User: The target's only tryptophan, the last residue of its chain, lies in the site this nanobody is modelled against. The target is small ribosomal subunit protein uS8 from Phytoplasma.

Target sequence: MNVNPIADLLTRIRNANIMYYEKVLVPSSKLKINILEVLKKEGFIKDFRLDKKLKNILIQLKYDLTKKRAITGLKRVSKYVTIAKIPRVLNGLGIALISTSKGILTDYQALSQGVGGQVLAYIW

Starting nanobody: QLQLVESGGGLVQAGGSMRLSCAASGSISGYKVGWHRQAPGKQRELVAAIEWGVPRYDDSVKGRFTISRDNTKNTVYLQMNSLKVEDTAVYYCARLSLVRPFELYWGQGTQVTVSS

Backbone model:
Amino acid sequence: MNVNPIADLLTRIRNANIMYYEKVLVPSSKLKINILEVLKKEGFIKDFRLDKKLKNILIQLKYDLTKKRAITGLKRVSKYVTIAKIPRVLNGLGIALISTSKGILTDYQALSQGVGGQVLAYIW
Amino acid sequence: QLQLVESGGGLVQAGGSMRLSCAASGSISGYKVGWHRQAPGKQRELVAAIEWGVPRYDDSVKGRFTISRDNTKNTVYLQMNSLKVEDTAVYYCARLSLVRPFELYWGQGTQVTVSS
């Protein structure tokens, strides 16, 4: 199977989230760091730390005291969208991760910055 | 069935302030909740959302609107300051469902009218 690095990251997060694992370890890359920065800012993960010597990222997943998951669902997508076609996830309560000329943005950031790009995933 | 009931809407002059409330018949703790609005002839759009204490706002309302919640009262609030005529809409409270199908629970809405 030919596995896309973004697809692998998202699948590892999704699987760990389902199992209520607190931490996920993945090989480091600049693209993964950019995605994780967005996920942390949007409140989907608690934190992540880069280990430059081992070239790994340790991702800390986020659950509340009643075991509700910060990530309710995650769906991989691969389609290009113009500004006019940027999707909204659950009327804005979720996000779309979009790879743009201005970096990895959410749907609302991409709209605000006036750019389209490639939708990578829906997260809610 | 979860019920969401909005209140606090009405008529207000431009530049004024208003606070909306959304009372839930069940728990909102640990759920994504938000305020949306729908102007006549337009689609319902997100105004503000909050989950686990991290608020998010549409650009058109940043700095003017504040979302908050009281988990002990199962109530979500939207404080609206510096209101503009373009804020005129029906405002809806929403909570993410964790049951099948994955969907939103919506309130009935409360009308906010901003006059010049």

What surrounds that tryptophan?

Expert: Target W124 shares the site with nonpolar F44, a charged loop spanning K62 to A70, and a more hydrophobic loop around L90 and L93. The binder's K32 lies against W124 and F44, its W52 rests on the charged loop, and its H36, R56, L96 and L104 meet the other loop. Numbering is sequential along each chain, with no antibody scheme. Structures and effects alike are computed, with nothing measured in a lab.

User: I'm tempted to drop V33M from the panel. Would that mean missing a better binder?

Expert: No, it is predicted to bind about the same. This CDR1 position only grazes target L93, whether it holds valine or the longer, flexible methionine. Elsewhere, binder F102 gains contact with target Y122, while binder D59 loses its hydrogen bond to target S112. The starting design remains the current lead.

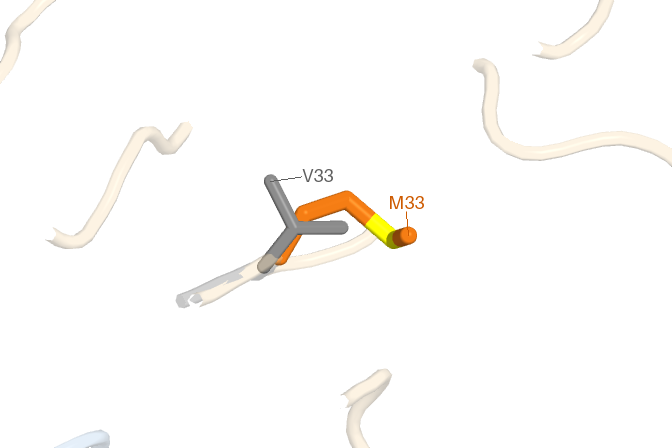
V33M is shown with the old side chain gray and the new one orange; target residues, blue in close-ups, are too distant to appear here. Only one of the repeated predictions is pictured each time, with dashes for its possible hydrogen bonds; the description keeps to bonds found in a majority of the models.

User: What does L104R do to affinity for the target?

Expert: It reduces predicted affinity sharply. The CDR3 leucine sits against target L90 and L93, and with arginine the binder cannot be placed reliably. Putting a charge against those leucines probably costs hydrophobic packing without supplying a partner for the charge. L104 stays.

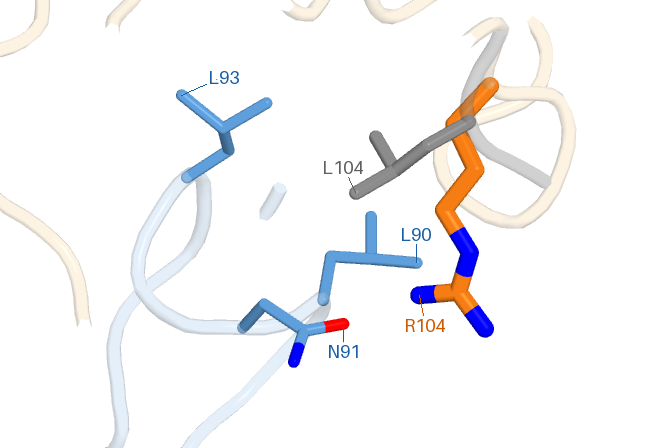
L104R is overlaid on the earlier design's pose, beside target L90, N91 and L93.

User: I'm thinking about V54I for the binder. Worth it?

Expert: Not for binding; no real change is expected. The CDR2 valine brushes target K41 and K62, and isoleucine makes no lasting contact, so its extra carbon seems to find nothing to cover. The current lead is unchanged.

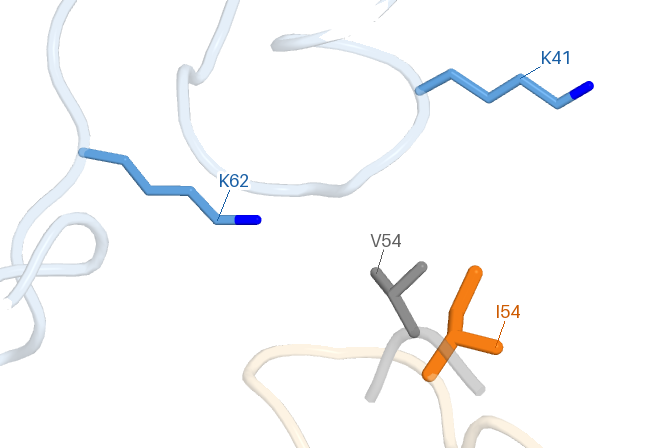
V54I is shown with target K41 and K62.

User: Tell me if V54P compromises binding.

Expert: It doesn't; it strengthens predicted binding. Proline itself only skims target K41, but the backbones of binder S29 and W52 gain hydrogen bonds to target K68 and K62, respectively. Proline restricts backbone rotation, so it may hold CDR2 in a useful shape, as valine and isoleucine would not.

The gain comes even though binder H36 loses packing against target N91 and binder E51 now lies near target E42, a like charge. V54P joins the current lead.

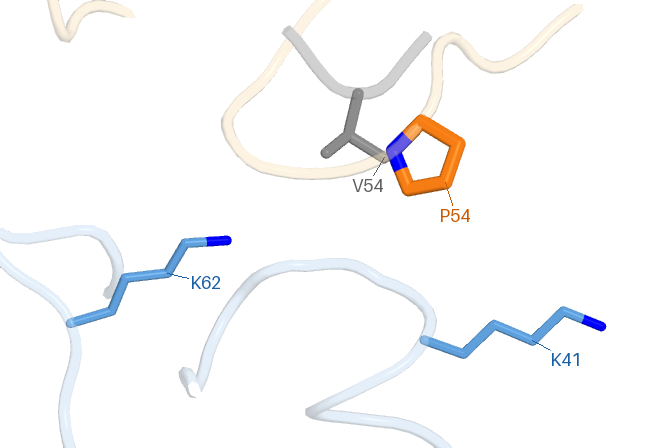
V54P is shown with target K41 and K62.

User: Would skipping W52G mean missing a better binder?

Expert: No, skip it; predicted binding declines steeply. This CDR2 tryptophan spreads across target K62, Y63, D64, K68, R69 and A70. Its broad ring suits that loop because lysine and arginine have long hydrocarbon stems beneath their charges. Glycine removes the whole ring and no dependable complex emerges, which suggests that W52 is an anchor.

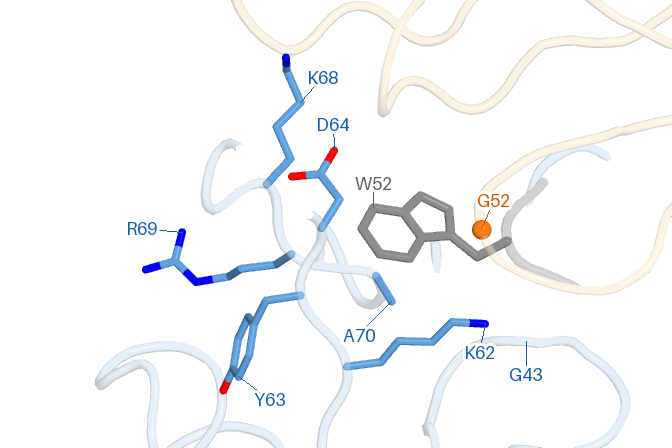
W52G is shown among target G43, K62, Y63, D64, K68, R69 and A70.

User: And what does W52K do to affinity?

Expert: It reduces it, according to the prediction. Lysine makes only glancing contact with target K62, D64, K68 and A70, and the backbone hydrogen bond to K62 goes. So do the bonds from binder S29 to target K68 and from binder K32 to the backbone of target A70. A thin, positive side chain seems a poor replacement for a flat ring on a loop already rich in positive charge.

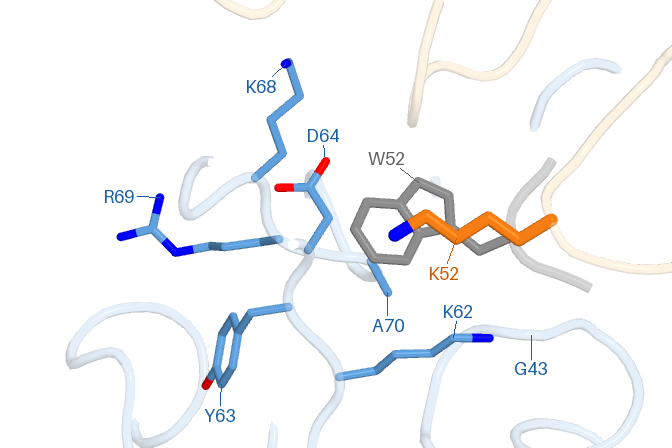
W52K is shown against the target loop that includes K62, D64, K68 and A70.

User: Is W52Y worth making?

Expert: Probably not; binding is predicted to fall. Tyrosine still covers target K62, D64, R69 and A70, but gives up Y63, K68 and the backbone hydrogen bond to K62. Binder R56 gains a hydrogen bond to the backbone of target L93, apparently too little to compensate. The current lead keeps tryptophan.

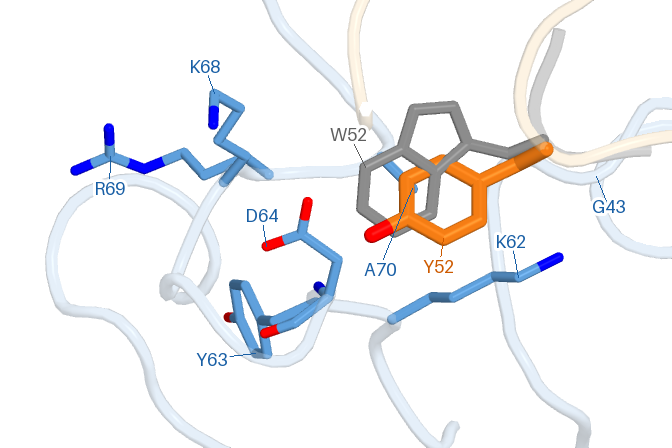
W52Y is shown against the target loop that includes K62, Y63, K68 and R69.

User: Tell me whether E103S compromises binding.

Expert: It doesn't; modelled binding improves. The CDR3 glutamate is only in light contact with target L90, and serine has no stable partner, so the benefit looks indirect. Binder K32 gains a hydrogen bond to the backbone of target W124, binder H36 settles against target N91 again, and binder F102 shifts from target L90 to T72. Removing a charge beside a hydrophobic patch may help these residues seat themselves. E103S is carried forward with V54P.

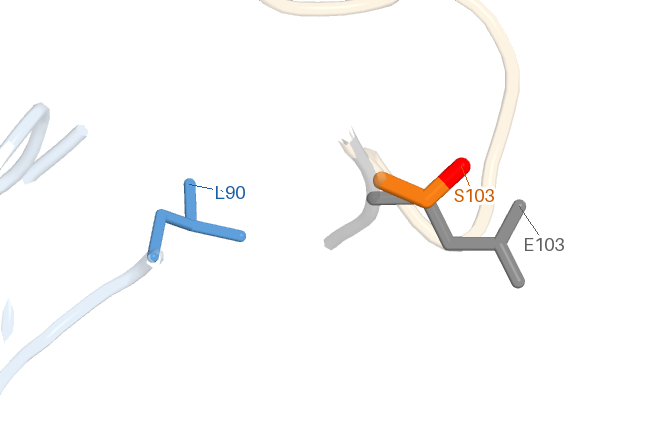
E103S is shown beside target L90.

User: Suppose I leave out W52Y on this updated lead. Would I miss a better binder?

Expert: No, leave it out; computed binding declines. Here tyrosine keeps its packing against target K68 and hydrogen bonds to that residue's backbone, but loses target Y63 and the backbone bond to K62. The bond from binder K32 to target W124 also goes, as does the packing of binder L98 and L104 against target T72 and N91, respectively. The new polar contact apparently cannot repay those losses.

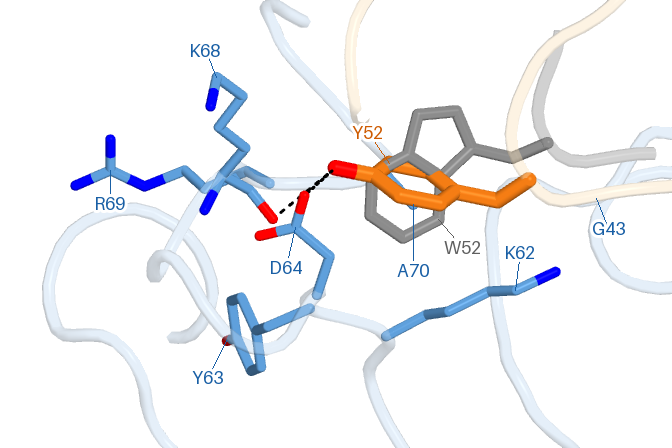
W52Y is shown with target residues including K62, Y63, D64 and K68.

User: How does G53D affect affinity?

Expert: It lowers predicted affinity. The CDR2 glycine lightly touches target E42 and G43, whereas aspartate just reaches target K62. Binder W52 and K32 lose their hydrogen bonds to target K62 and W124, respectively, and binder L98 leaves target T72. The loop may need glycine's small size or flexibility, and an acid near target E42 could add repulsion. G53 stays.

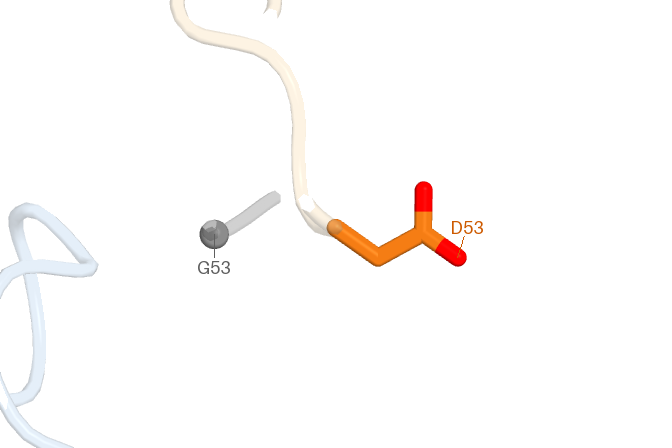
G53D is shown with the old binder overlaid on the new pose and no target residue near enough to draw.

User: I'm considering L96S. Worth it?

Expert: Probably not; weaker binding is expected. In CDR3, L96 spans target T72, L90 and W124, while the short, polar serine holds none of them. Binder K32 picks up contact with target L93 but loses its bond to target W124, and binder F102 comes off target T72. This spot seems to need nonpolar bulk, and leucine is retained.

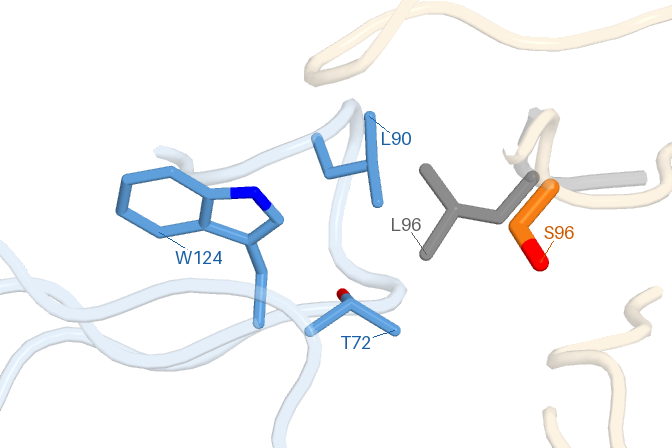
L96S is shown with target T72, L90 and W124.

User: Does E51D compromise binding?

Expert: No, it is predicted to strengthen it. The CDR2 glutamate grazes target F44 and L93, while aspartate grazes target E42. A shorter side chain may withdraw the charge from those nonpolar residues. Still, the contacts don't explain the gain well: an acid remains near target E42, and binder K32 loses its bond to target W124. E51D becomes part of the current lead.

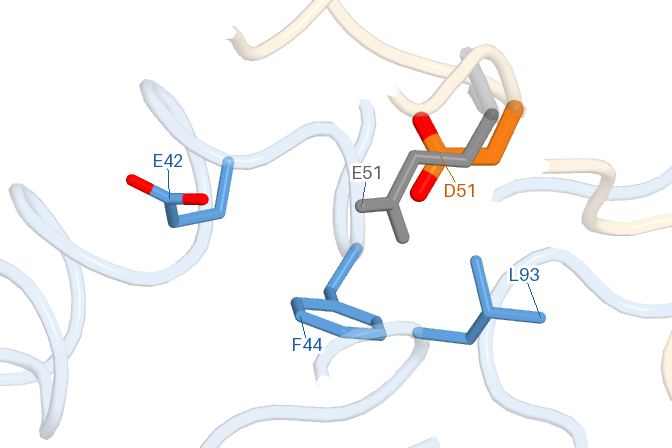
E51D is shown with target E42, F44 and L93.

User: If I drop R56F, am I passing up a better binder?

Expert: No, drop it; predicted binding falls a long way. In the current lead, this CDR2 arginine hydrogen bonds to the backbone of target G92 and L93 and leans on target Y108. The phenylalanine variant has no trustworthy placement on the target. Its ring cannot donate those hydrogen bonds, which is the likely reason.

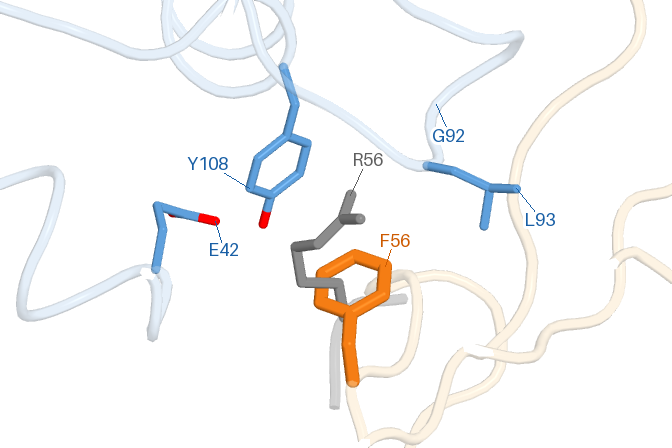
R56F is shown with target E42, G92, L93 and Y108.

User: What does V33F do to affinity?

Expert: It raises predicted affinity. Like valine, phenylalanine only brushes target L93. The change is next door, where binder K32 trades packing against target W124 for hydrogen bonds to that residue's backbone and to target T72. Binder L98 meanwhile loses contact with T72. A rigid ring may reposition CDR1 in a way that flexible methionine does not, though methionine was compared on a different lead. V33F is carried forward.

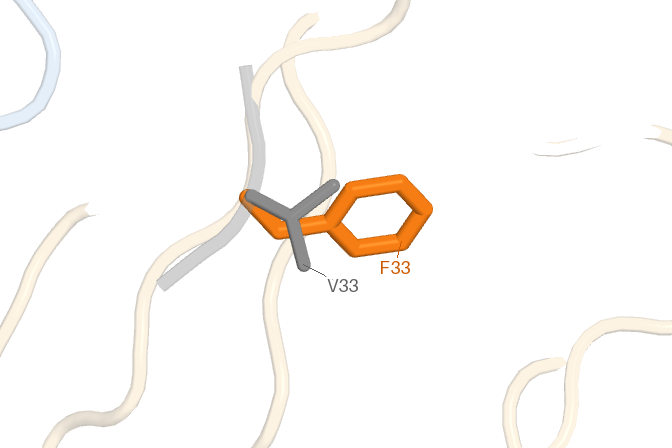
V33F is shown with no target residue near enough to draw.

User: Would Y57L be worth it?

Expert: Probably not; a drop in binding is predicted. Neither residue at this CDR2 position keeps contact with the target. Yet binder K32 loses its bonds to target T72 and W124, and binder W52 loses its backbone bond to target K62.

A new salt bridge from binder D51 to target K62 does not make up for that, nor does added packing of binder K32 and H36 against target A70 and N91, respectively. The tyrosine may support the binding loops from within the nanobody, and it stays.

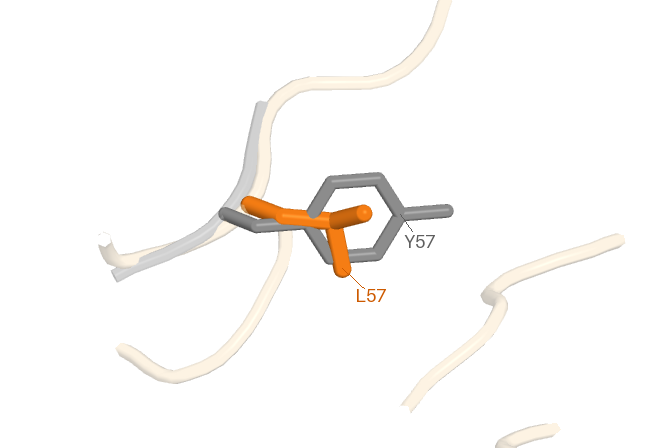
Y57L is shown with the old binder overlaid on the new pose and no target residue near enough to draw.

User: Tell me if W52Y compromises binding with E51D and V33F in place.

Expert: No, predicted binding is about the same in this round. Tyrosine covers target K62, D64, R69 and A70 and lets go of Y63 and K68. This time its backbone hydrogen bond to target K62 survives, and the backbone of binder G30 gains one to target D64. Those bonds may explain why the smaller ring is tolerated here, unlike in the earlier rounds. With no gain, the current lead keeps W52.

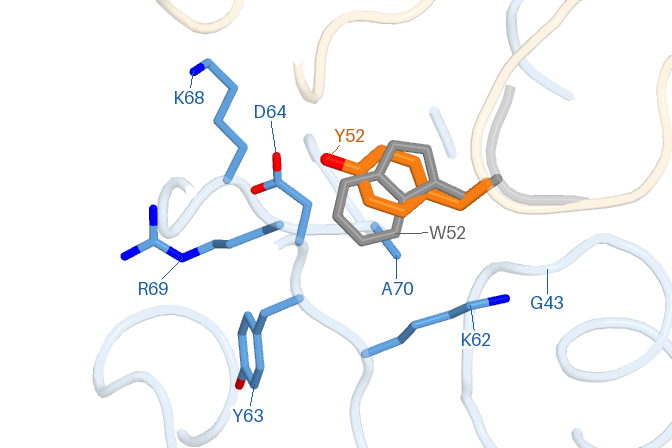
W52Y is shown with target residues including K62, D64, R69 and A70.

User: I'm tempted to set G34E aside. Would I miss a better binder?

Expert: No, set it aside; it is predicted to bind far more weakly. The CDR1 glycine lies just within reach of target L93, and with glutamate no convincing bound arrangement appears. There is probably little room for a side chain here, particularly a charged one facing leucine. G34 stays.

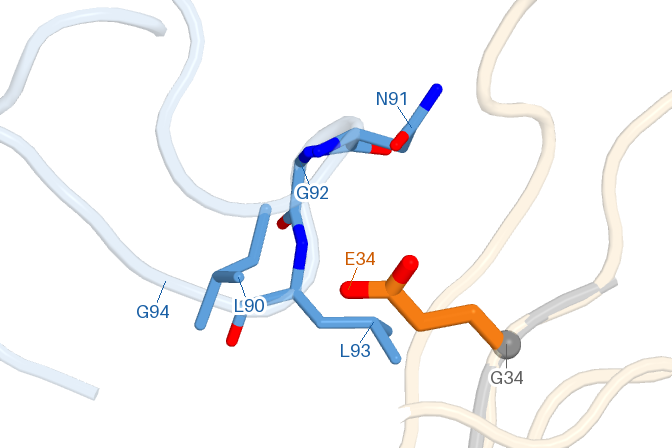
G34E is overlaid on the earlier design's pose, beside target L90, N91, G92, L93 and G94.

User: Which design ranks best overall?

Expert: The one carrying the substitutions V33F, E51D, V54P and E103S, which is predicted to bind far better than the start. None of these side chains makes substantial contact with the target, so they probably act through the residues around them.

Its sequence: QLQLVESGGGLVQAGGSMRLSCAASGSISGYKFGWHRQAPGKQRELVAAIDWGPPRYDDSVKGRFTISRDNTKNTVYLQMNSLKVEDTAVYYCARLSLVRPFSLYWGQGTQVTVSS

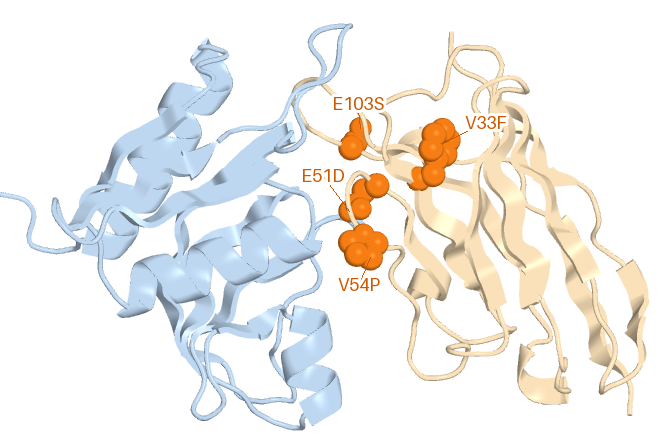
The final complex is shown with the target pale blue, the binder pale orange and the side chains that differ from the start as orange spheres.

User: So what does this target want from a binder?

Expert: The predictions favor a broad aromatic ring at binder position 52, against the target loop from K62 to A70. Tryptophan is the most dependable, with tyrosine matching it in only one setting. They also favor leucines at binder positions 96 and 104 to cover target T72, L90, L93 and W124, and arginine at binder position 56 to bond to the backbone of target G92 and L93. Binder K32 and H36 add hydrogen bonds to the target backbone, though no substitution tests them.

Around those contacts, the favored binder has phenylalanine at 33, aspartate at 51, proline at 54, tyrosine at 57, serine at 103 and glycines at 34 and 53. The predictions argue against placing charges on target L90 and L93, swapping those glycines for acids, stripping bulk from binder positions 52 and 96, or giving up the hydrogen bond donor at 56.